User: The target is the NTF2 fold immunity protein domain-containing protein from Flavobacteriaceae.

Target sequence: MKRAIVILLTLVFYSCMDTKAKENSGMNVKSPTQLTEEFIVDYKEWNDLAYILSNSDDESADEKIEKAYHDLILKYCSPDKKYQGIVYGSEADHCGEQEKITEEIIDDEVAIVKTTFKDREFDFMEYNYEYRYIKTDSKWILDEVYLVDEDGKYEGL

Starting nanobody, numbered sequentially along the chain: EVQLVESGGGLVQPGGSLRLSCAASGSISRILAMAWYRQAPGKGRELVAGIASDGETVYADSVKGRFTISRDNAKNTLYLQMNSLRPEDTAVYYCAFLSLSPGRFHIRSYWGQGTLVTVSS

Folding the sequences together gives this model.
């Protein structure tokens, strides 16, 4: 039952695959903006999987949550990326319904994608994120995601 | 553990005033915003007033000009001055704080238990 439900949810998401077909055009190089859009989707999916697993009877839930997060990081980041910890919950820190890309800045081999995230409960609050990319072997590699406020930048990965 | 404690609710006649207070027990890292919400019987919870860390305030249209949100940063205490109270203001009032944890970022909300305000003649 759980596996069938997960498969059905995945199939529902794949009904929007037109955007991914467009992403494979040209030189097969994704822009920092395209990567950020994909990351937000994948992060949300990981968060929701982790939340379901953490509330289940599965004795291997922690291992599955960690492996899935590791796979997410490997998909976008350098194999050497060290991440500080794993945070998930009923609300994802990144979610396409709440997060909008506002700017892409490319300076030589570094890129920054800026987003705003609208809080659901505190609807007068918005958060600012910066996705930092480094160009390696003609590909954009996600280096870190920062939460940015008036006092500084805080690592999110 | 951080707990928020509301006080100042009670029974008041229409046109009267009340002042709500909300104090945090324990240490809260960085406060990004503080707010008052209310929930009337049979209704959903709604924002009454909010104040962001930069001092900017927001108010629900139904309370503008009657209610004033304020804070005491030294005490991490939030206030709501409620004037010209109406029967429609009858609700349980909740305070809420948003904070940013140190290290790997994590935005967390804290909510009080609520304090009842009844406006009735």
């Amino acid at each position: 039952m759980k596996r069938a439900i997960v498969i059905l949810l995945t199939l529902v998401f794949y009904s929007c695959m037109d955007t991914k077909a467009k992403e494979n055009s040209g030189m097969n190089v994704k822009s920092p903006t395209q990567l950020t859009e994909e990351f937000i989707v994948d992060y949300k999916e990981w968060n929701d999987l982790a939340y379901i697993l953490s509330n289940s009877d599965d004795e291997s839930a922690d291992e599955k949550i960690e492996k899935a997060y590791h796979d997410l990081i490997l998909k976008y980041c350098s194999p050497d990326k060290k991440y500080q910890g794993i945070v998930y919950g009923s609300e994802a820190d990144h979610c396409g319904e709440q997060e909008k890309i506002t700017e892409e800045i490319i300076d030589d081999e570094v890129a920054i994608v800026k987003t705003t995230f609208k809080d659901r409960e505190f609807d007068f609050m918005e958060y600012n994120y910066e996705y930092r990319y480094i160009k390696t072997d003609s590909k954009w590699i996600l280096d870190e995601v920062y939460l940015v406020d008036e006092d500084g930048k805080y690592e999110g990965l | 553990e951080v707990q928020l404690v509301e006080s100042g609710g009670g029974l008041v006649q229409p046109g009267g005033s009340l002042r709500l207070s909300c104090a945090a027990s324990g240490s809260i890292s960085r406060i990004l915003a503080m707010a008052w919400y209310r929930q009337a019987p049979g209704k959903g919870r709604e924002l009454v007033a909010g104040i962001a860390s930069d001092g900017e305030t927001v108010y629900a249209d139904s309370v503008k000009g009657r209610f004033t949100i304020s804070r005491d940063n030294a005490k991490n205490t939030l206030y709501l001055q409620m004037n010209s109270l109406r029967p429609e203001d009858t609700a349980v009032y909740y305070c809420a704080f948003l904070s940013l944890s140190p290290g790997r970022f994590h935005i967390r909300s804290y909510w009080g238990q609520g304090t009842l305000v009844t406006v009735s003649s």

Model: The structures and outcomes discussed here are a model's predictions, plausible but not confirmed by measurement.

User: What happens with lysine in place of the nanobody's Ala52, in CDR2?

Model: Predicted binding is stronger. Alanine only grazes the target's Met125, whereas lysine lies against Phe124 and Met125 and hydrogen-bonds to the Phe124 backbone. Its long, greasy stem and polar tip probably suit both roles. This design becomes the baseline.

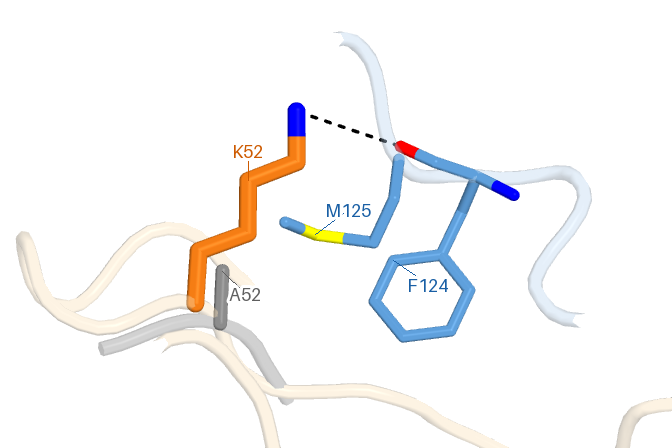
Lysine in place of Ala52 beside Phe124 and Met125, with the old side chain gray, the new one orange and target residues blue. Throughout, dashed lines are the polar contacts of just the one model drawn; the description keeps to bonds found in a majority of the models.

User: And serine in place of Arg104 with glycine in place of Phe105, both in CDR3?

Model: The pair comes out ahead in the prediction and is carried forward. Arginine's hydrogen bonds to the target's Tyr43, Gly85 and Gly156 disappear, as does phenylalanine's packing around Leu147 and Tyr154. Glycine keeps the backbone bond to the target's Glu155, and the binder's His106 now reaches Gly156. Smaller residues may let the loop settle better, though neither can be credited alone.

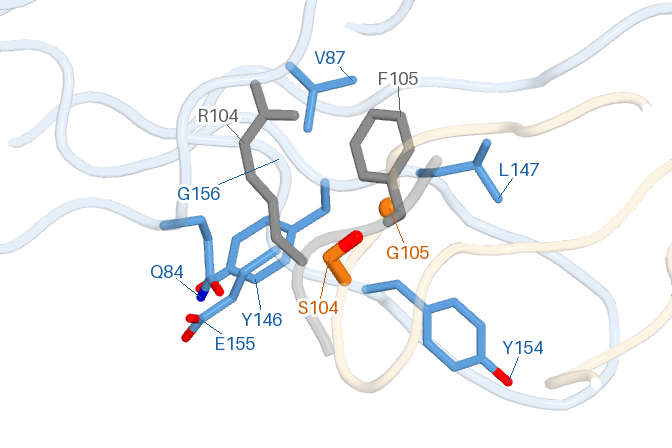
Serine in place of Arg104 and glycine in place of Phe105, near the target's Gln84, Tyr154 and Glu155.

User: What about glycine in place of Leu32 in CDR1 and arginine in place of Val58 in CDR2?

Model: Predicted affinity is lower, so the baseline stands. Glycine gives up leucine's packing on the target's Tyr127, while arginine meets Phe124 as valine does. The binder's Arg45 gains a salt bridge, but its Arg30 loses one.

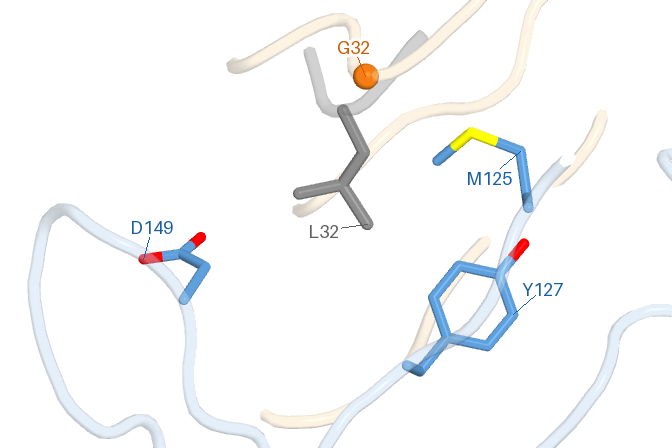
Glycine in place of Leu32, near the target's Met125, Tyr127 and Asp149.

User: Suppose we put threonine in place of Val58 and, in CDR3, valine in place of Ile107?

Model: Predicted binding is about the same, and neither is adopted. Threonine, shaped much like valine, still rests on the target's Phe124. Valine at 107 keeps the target's Tyr127 but falls short of Leu147.

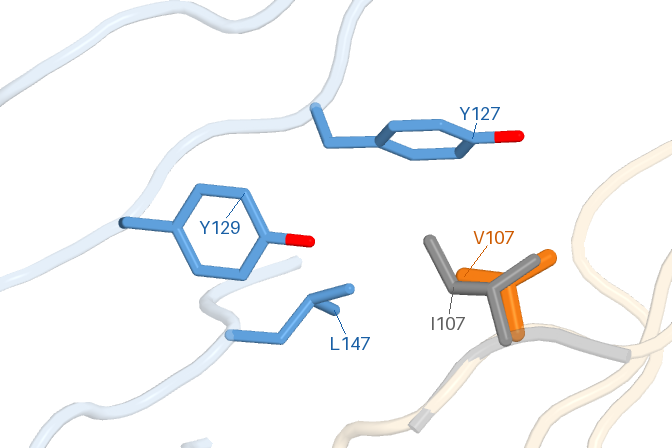
Valine in place of Ile107, near the target's Tyr127, Tyr129 and Leu147.

User: And valine in place of Ile107 alone?

Model: It comes out level in the prediction, leaving the baseline unchanged. Again the target's Tyr127 stays in contact and Leu147 does not, so isoleucine's extra reach seems dispensable.

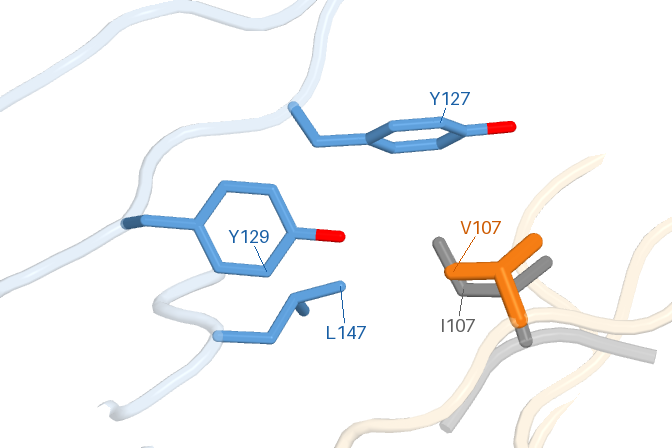
Valine in place of Ile107 alone, beside the target's Tyr127 and Leu147.

User: Within CDR3, how about valine in place of Leu100, threonine in place of Ser104, proline in place of Gly105 and serine in place of Arg108?

Model: That design falls behind in the prediction. Valine largely loses leucine's packing on the target's Leu147 and Tyr154. Proline touches both, but lacks a backbone NH and loses the bond to Glu155. Threonine picks up the target's Val87, and position 108 has no stable contact either way. Positions 100 and 105 are the likelier causes.

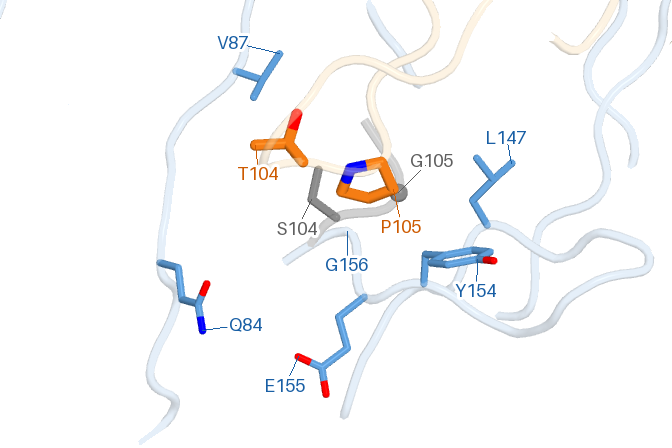
Proline in place of Gly105 and threonine in place of Ser104, near the target's Val87, Leu147 and Glu155.

User: What does phenylalanine in place of Gly50, in CDR2, do alongside arginine in place of Gly105?

Model: Predicted binding is much weaker. Phenylalanine presses on the target's Phe124, but the binder's Ala33 and Val58 lose it. Arginine trades the backbone bond with the target's Glu155 for one to Gly156, which the binder's His106 gives up. Both additions may crowd their neighbors.

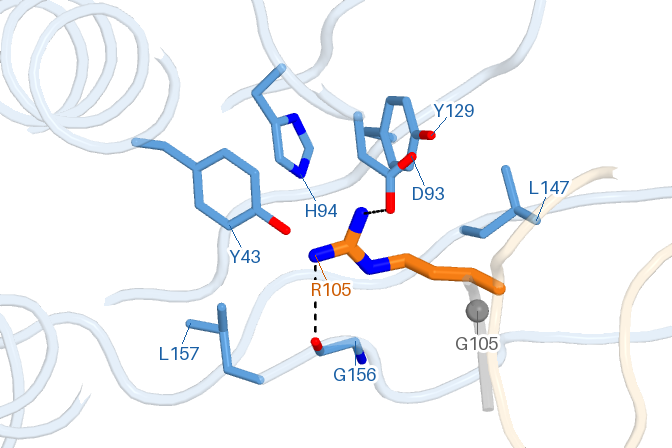
Arginine in place of Gly105, near the target's Leu147, Gly156 and Leu157.

User: Consider tyrosine in place of Arg30 in CDR1, tryptophan in place of Val58, and in CDR3 glutamine in place of Gly103 and glutamate in place of Gly105.

Model: This lands far behind in the prediction. Arg30 forms salt bridges with the target's Asp149, Glu150 and Asp151; neutral tyrosine hydrogen-bonds to the aspartates but cannot offset their charge. Glutamate still bonds to the target's Glu155 backbone, yet adds negative charge to an acidic region. Tryptophan stays on the target's Phe124, and glutamine finds no lasting partner. Poorer charge matching is a plausible cause.

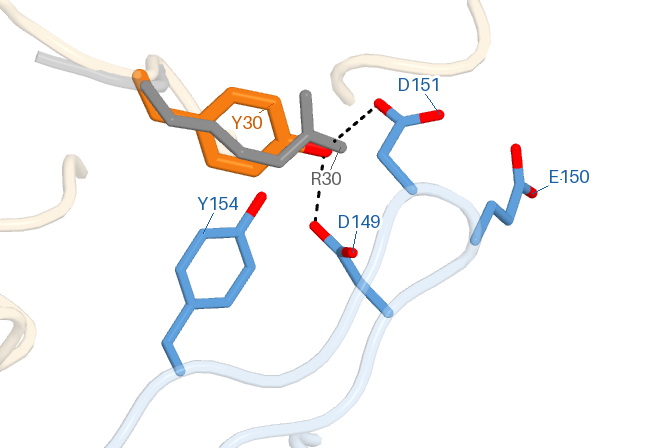
Tyrosine in place of Arg30, beside the target's Asp149, Glu150 and Asp151.

User: What about arginine in place of Lys52, leucine in place of Asp54 in CDR2, phenylalanine in place of Leu100 and threonine in place of Ser104?

Model: Predicted affinity drops. Arginine and phenylalanine keep their predecessors' partners, leucine leans on the target's Glu150, and threonine reaches Val87. However, the binder's Arg30 loses its bridge to Glu150, and its His106 loses the target's Gly156. These indirect losses may matter, but cannot be pinned on one substitution.

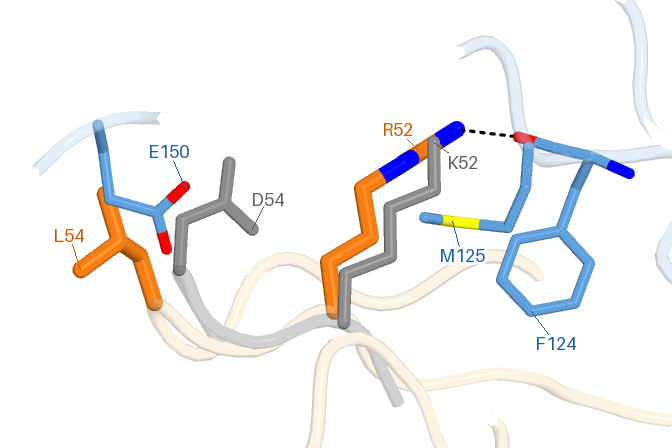
Arginine in place of Lys52 and leucine in place of Asp54, near the target's Phe124, Met125 and Glu150.

User: And glycine in place of Leu32 with, in CDR3, alanine in place of Leu98, phenylalanine in place of Leu100 and methionine in place of Ile107?

Model: Predicted binding weakens sharply. Each position sheds a target contact: glycine loses Tyr127, alanine Met125, phenylalanine Tyr154 and methionine Leu147. Together they probably leave this hydrophobic surface poorly covered.

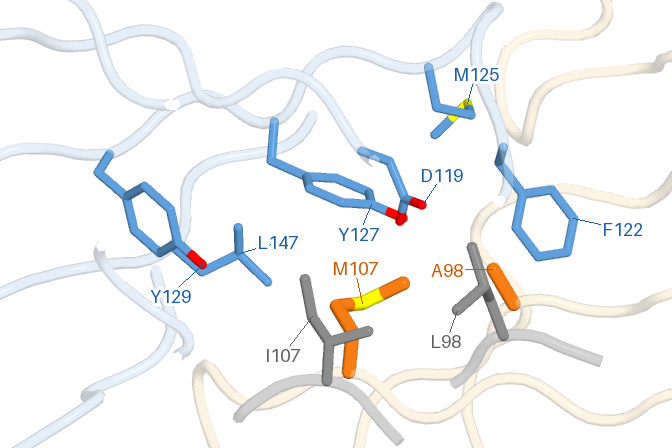
Methionine in place of Ile107 and alanine in place of Leu98, near the target's Phe122, Met125, Tyr127 and Leu147.

User: How about lysine in place of Met34 in CDR1 and, in CDR3, glycine in place of Pro102, phenylalanine in place of His106 and valine in place of Ile107?

Model: Predicted affinity is higher, and this becomes the baseline. Phenylalanine gives up histidine's hydrogen bonds to the target's Asp93 and Gly156, but spreads across Gln84, Val87, Gly156 and Leu157. Positions 34 and 102 hardly engage the target, and valine, neutral by itself earlier, keeps the target's Tyr127. The broader nonpolar packing at 106 is a likely contributor, though it is not isolated.

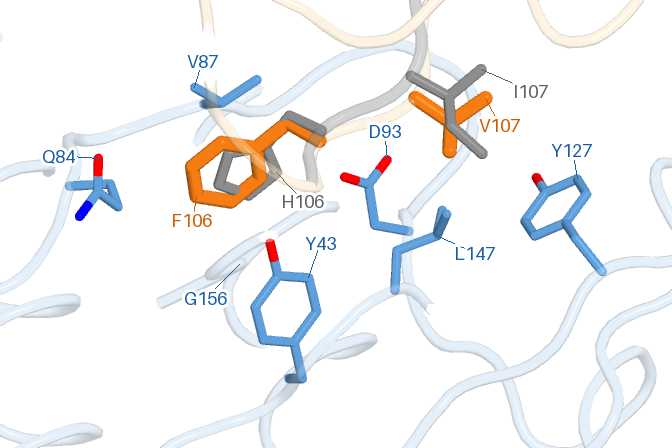
Phenylalanine in place of His106 and valine in place of Ile107, near the target's Gln84, Val87, Tyr127 and Gly156.

User: What does phenylalanine in place of Leu100 do by itself?

Model: It makes predicted binding far weaker. The ring touches the target's Leu147 and Tyr154 as leucine does, but the binder's Phe106 loses the target's Leu157. The bulkier residue may shift the loop, although the contacts only partly explain so large a drop.

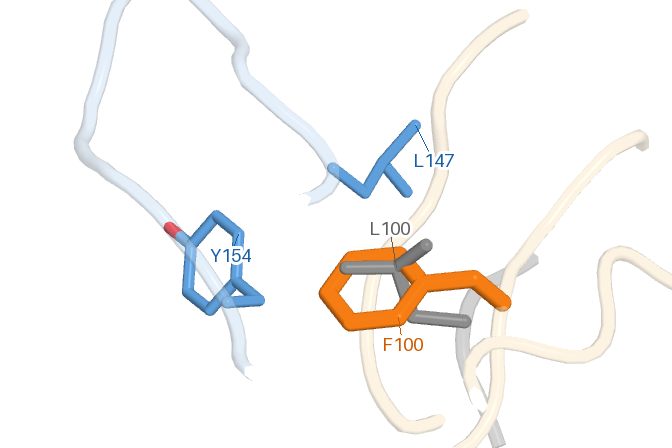
Phenylalanine in place of Leu100, against the target's Leu147 and Tyr154.

User: And valine in place of Leu32 with asparagine in place of Phe106?

Model: The design ends up far behind in the prediction. Valine gains packing on the target's Met125, but small, polar asparagine keeps only Val87 of the ring's partners. The binder's Ala33 and Ala35 also lose the target's Phe122. This fits a role for the ring at 106, without proving it.

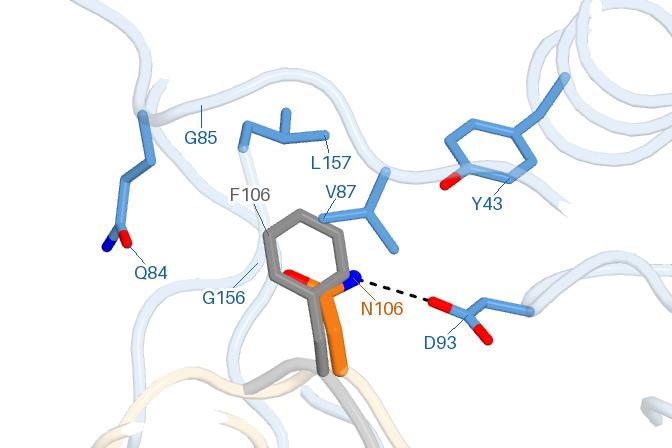
Asparagine in place of Phe106, near the target's Gln84, Val87, Gly156 and Leu157.

User: What about valine in place of Leu32, leucine in place of Gly50, arginine in place of Gly103 and lysine in place of Gly105?

Model: Predicted affinity is much lower, and the model cannot place this nanobody reliably, so its contacts are unknown. The replaced glycines lie close to the target's Phe124, Tyr154 and Glu155, where large side chains may not fit.

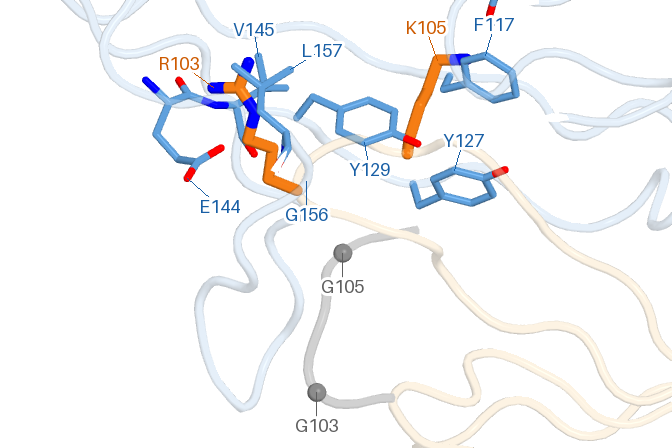
Lysine in place of Gly105 and arginine in place of Gly103, overlaid on the baseline's pose near the target's Tyr127, Tyr129 and Gly156.

User: How does tyrosine in place of Leu100 fare?

Model: It trails badly in the prediction. Tyrosine keeps the target's Leu147 and Tyr154 and adds a hydrogen bond to Asp149, yet the binder's Phe106 again loses the target's Leu157. As with phenylalanine, an aromatic ring here seems to disturb the loop.

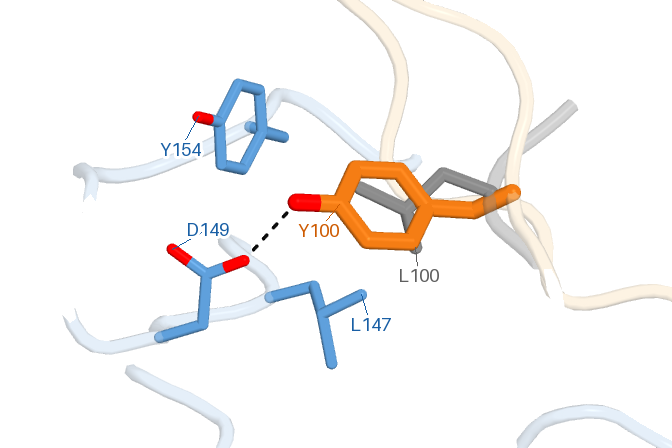
Tyrosine in place of Leu100, beside the target's Leu147, Asp149 and Tyr154.

User: And tryptophan in place of Gly105?

Model: Predicted binding is far weaker. Tryptophan lies against the target's Asp93, Glu155 and Gly156, but the backbone bond to Glu155 is gone, and the binder's Phe106 loses Gly156 and Leu157. The large ring appears to displace its neighbor.

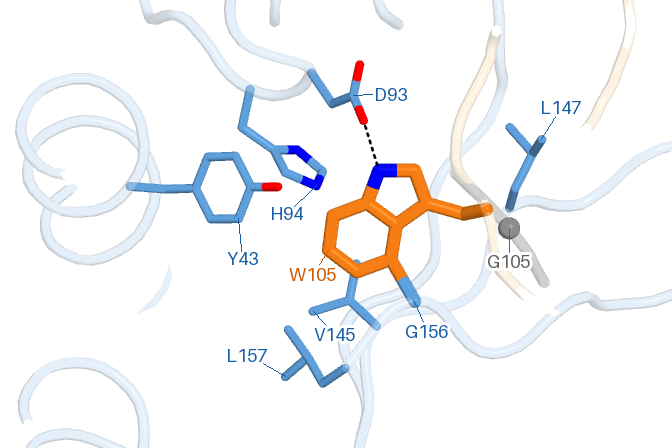
Tryptophan in place of Gly105, near the target's Asp93, Gly156 and Leu157.

User: What about arginine in place of Phe97, in CDR3?

Model: Predicted affinity falls steeply, and no dependable binding arrangement emerges. Phe97 only brushes the target's Phe122, so direct contacts do not explain this. It may instead support the base of CDR3, a role poorly suited to a charged residue.

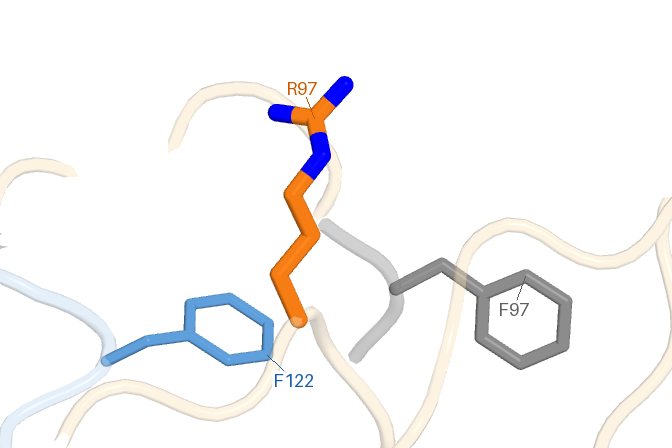
Arginine in place of Phe97, overlaid on the baseline's pose beside the target's Phe122.

User: And tyrosine in place of Gly105?

Model: It comes out far behind in the prediction. Tyrosine packs widely, including on the target's Tyr129, Leu147 and Tyr154, and hydrogen-bonds to His94. But the backbone bond to Glu155 goes, and the binder's Phe106 loses the target's Gly156 and Leu157. The added contacts apparently cannot make up for unsettling the loop.

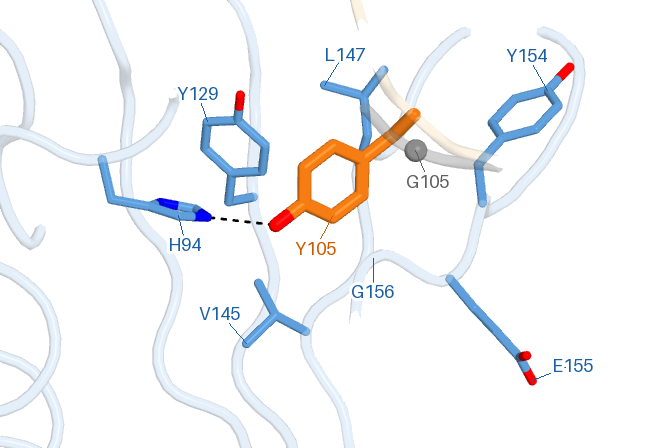
Tyrosine in place of Gly105, near the target's His94, Tyr129, Leu147 and Glu155.

User: Which design is best overall?

Model: The standing baseline, which differs from the start by Lys34, Lys52, Gly102, Ser104, Gly105, Phe106 and Val107. Its predicted binding is far stronger, and its interface is modelled with confidence.

Final sequence: EVQLVESGGGLVQPGGSLRLSCAASGSISRILAKAWYRQAPGKGRELVAGIKSDGETVYADSVKGRFTISRDNAKNTLYLQMNSLRPEDTAVYYCAFLSLSGGSGFVRSYWGQGTLVTVSS

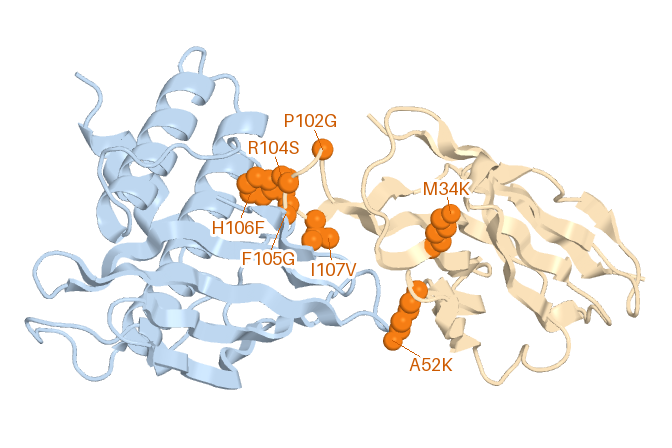
The final complex, with the target pale blue, the binder pale orange and side chains that differ from the start as orange spheres.

User: What does this target want from a binder?

Model: The predictions favor nonpolar cover for the target's Phe122, Phe124 and Met125, supplied by the binder's Ala33, Ala35, Leu47, Val58, Ala96, Leu98 and Trp111, with the long side chain of Lys52 alongside. They also favor a positive residue at binder position 30, facing the target's acidic Asp149, Glu150 and Asp151.

In CDR3, they favor leucine at 100 against the target's Leu147 and Tyr154, glycine at 105 pairing with the Glu155 backbone, and phenylalanine at 106 over Gln84, Val87, Gly156 and Leu157. Valine or isoleucine serves at 107, against the target's Tyr127.

The clearest things to avoid are aromatic rings at binder positions 100 and 105 and arginine at 97. Combinations that enlarge Gly50, shrink Leu98 or Phe106, or remove the charge at 30 also fare poorly in the predictions, with less certain attribution. A side chain that adds contacts can still lower predicted affinity when its neighbors lose theirs.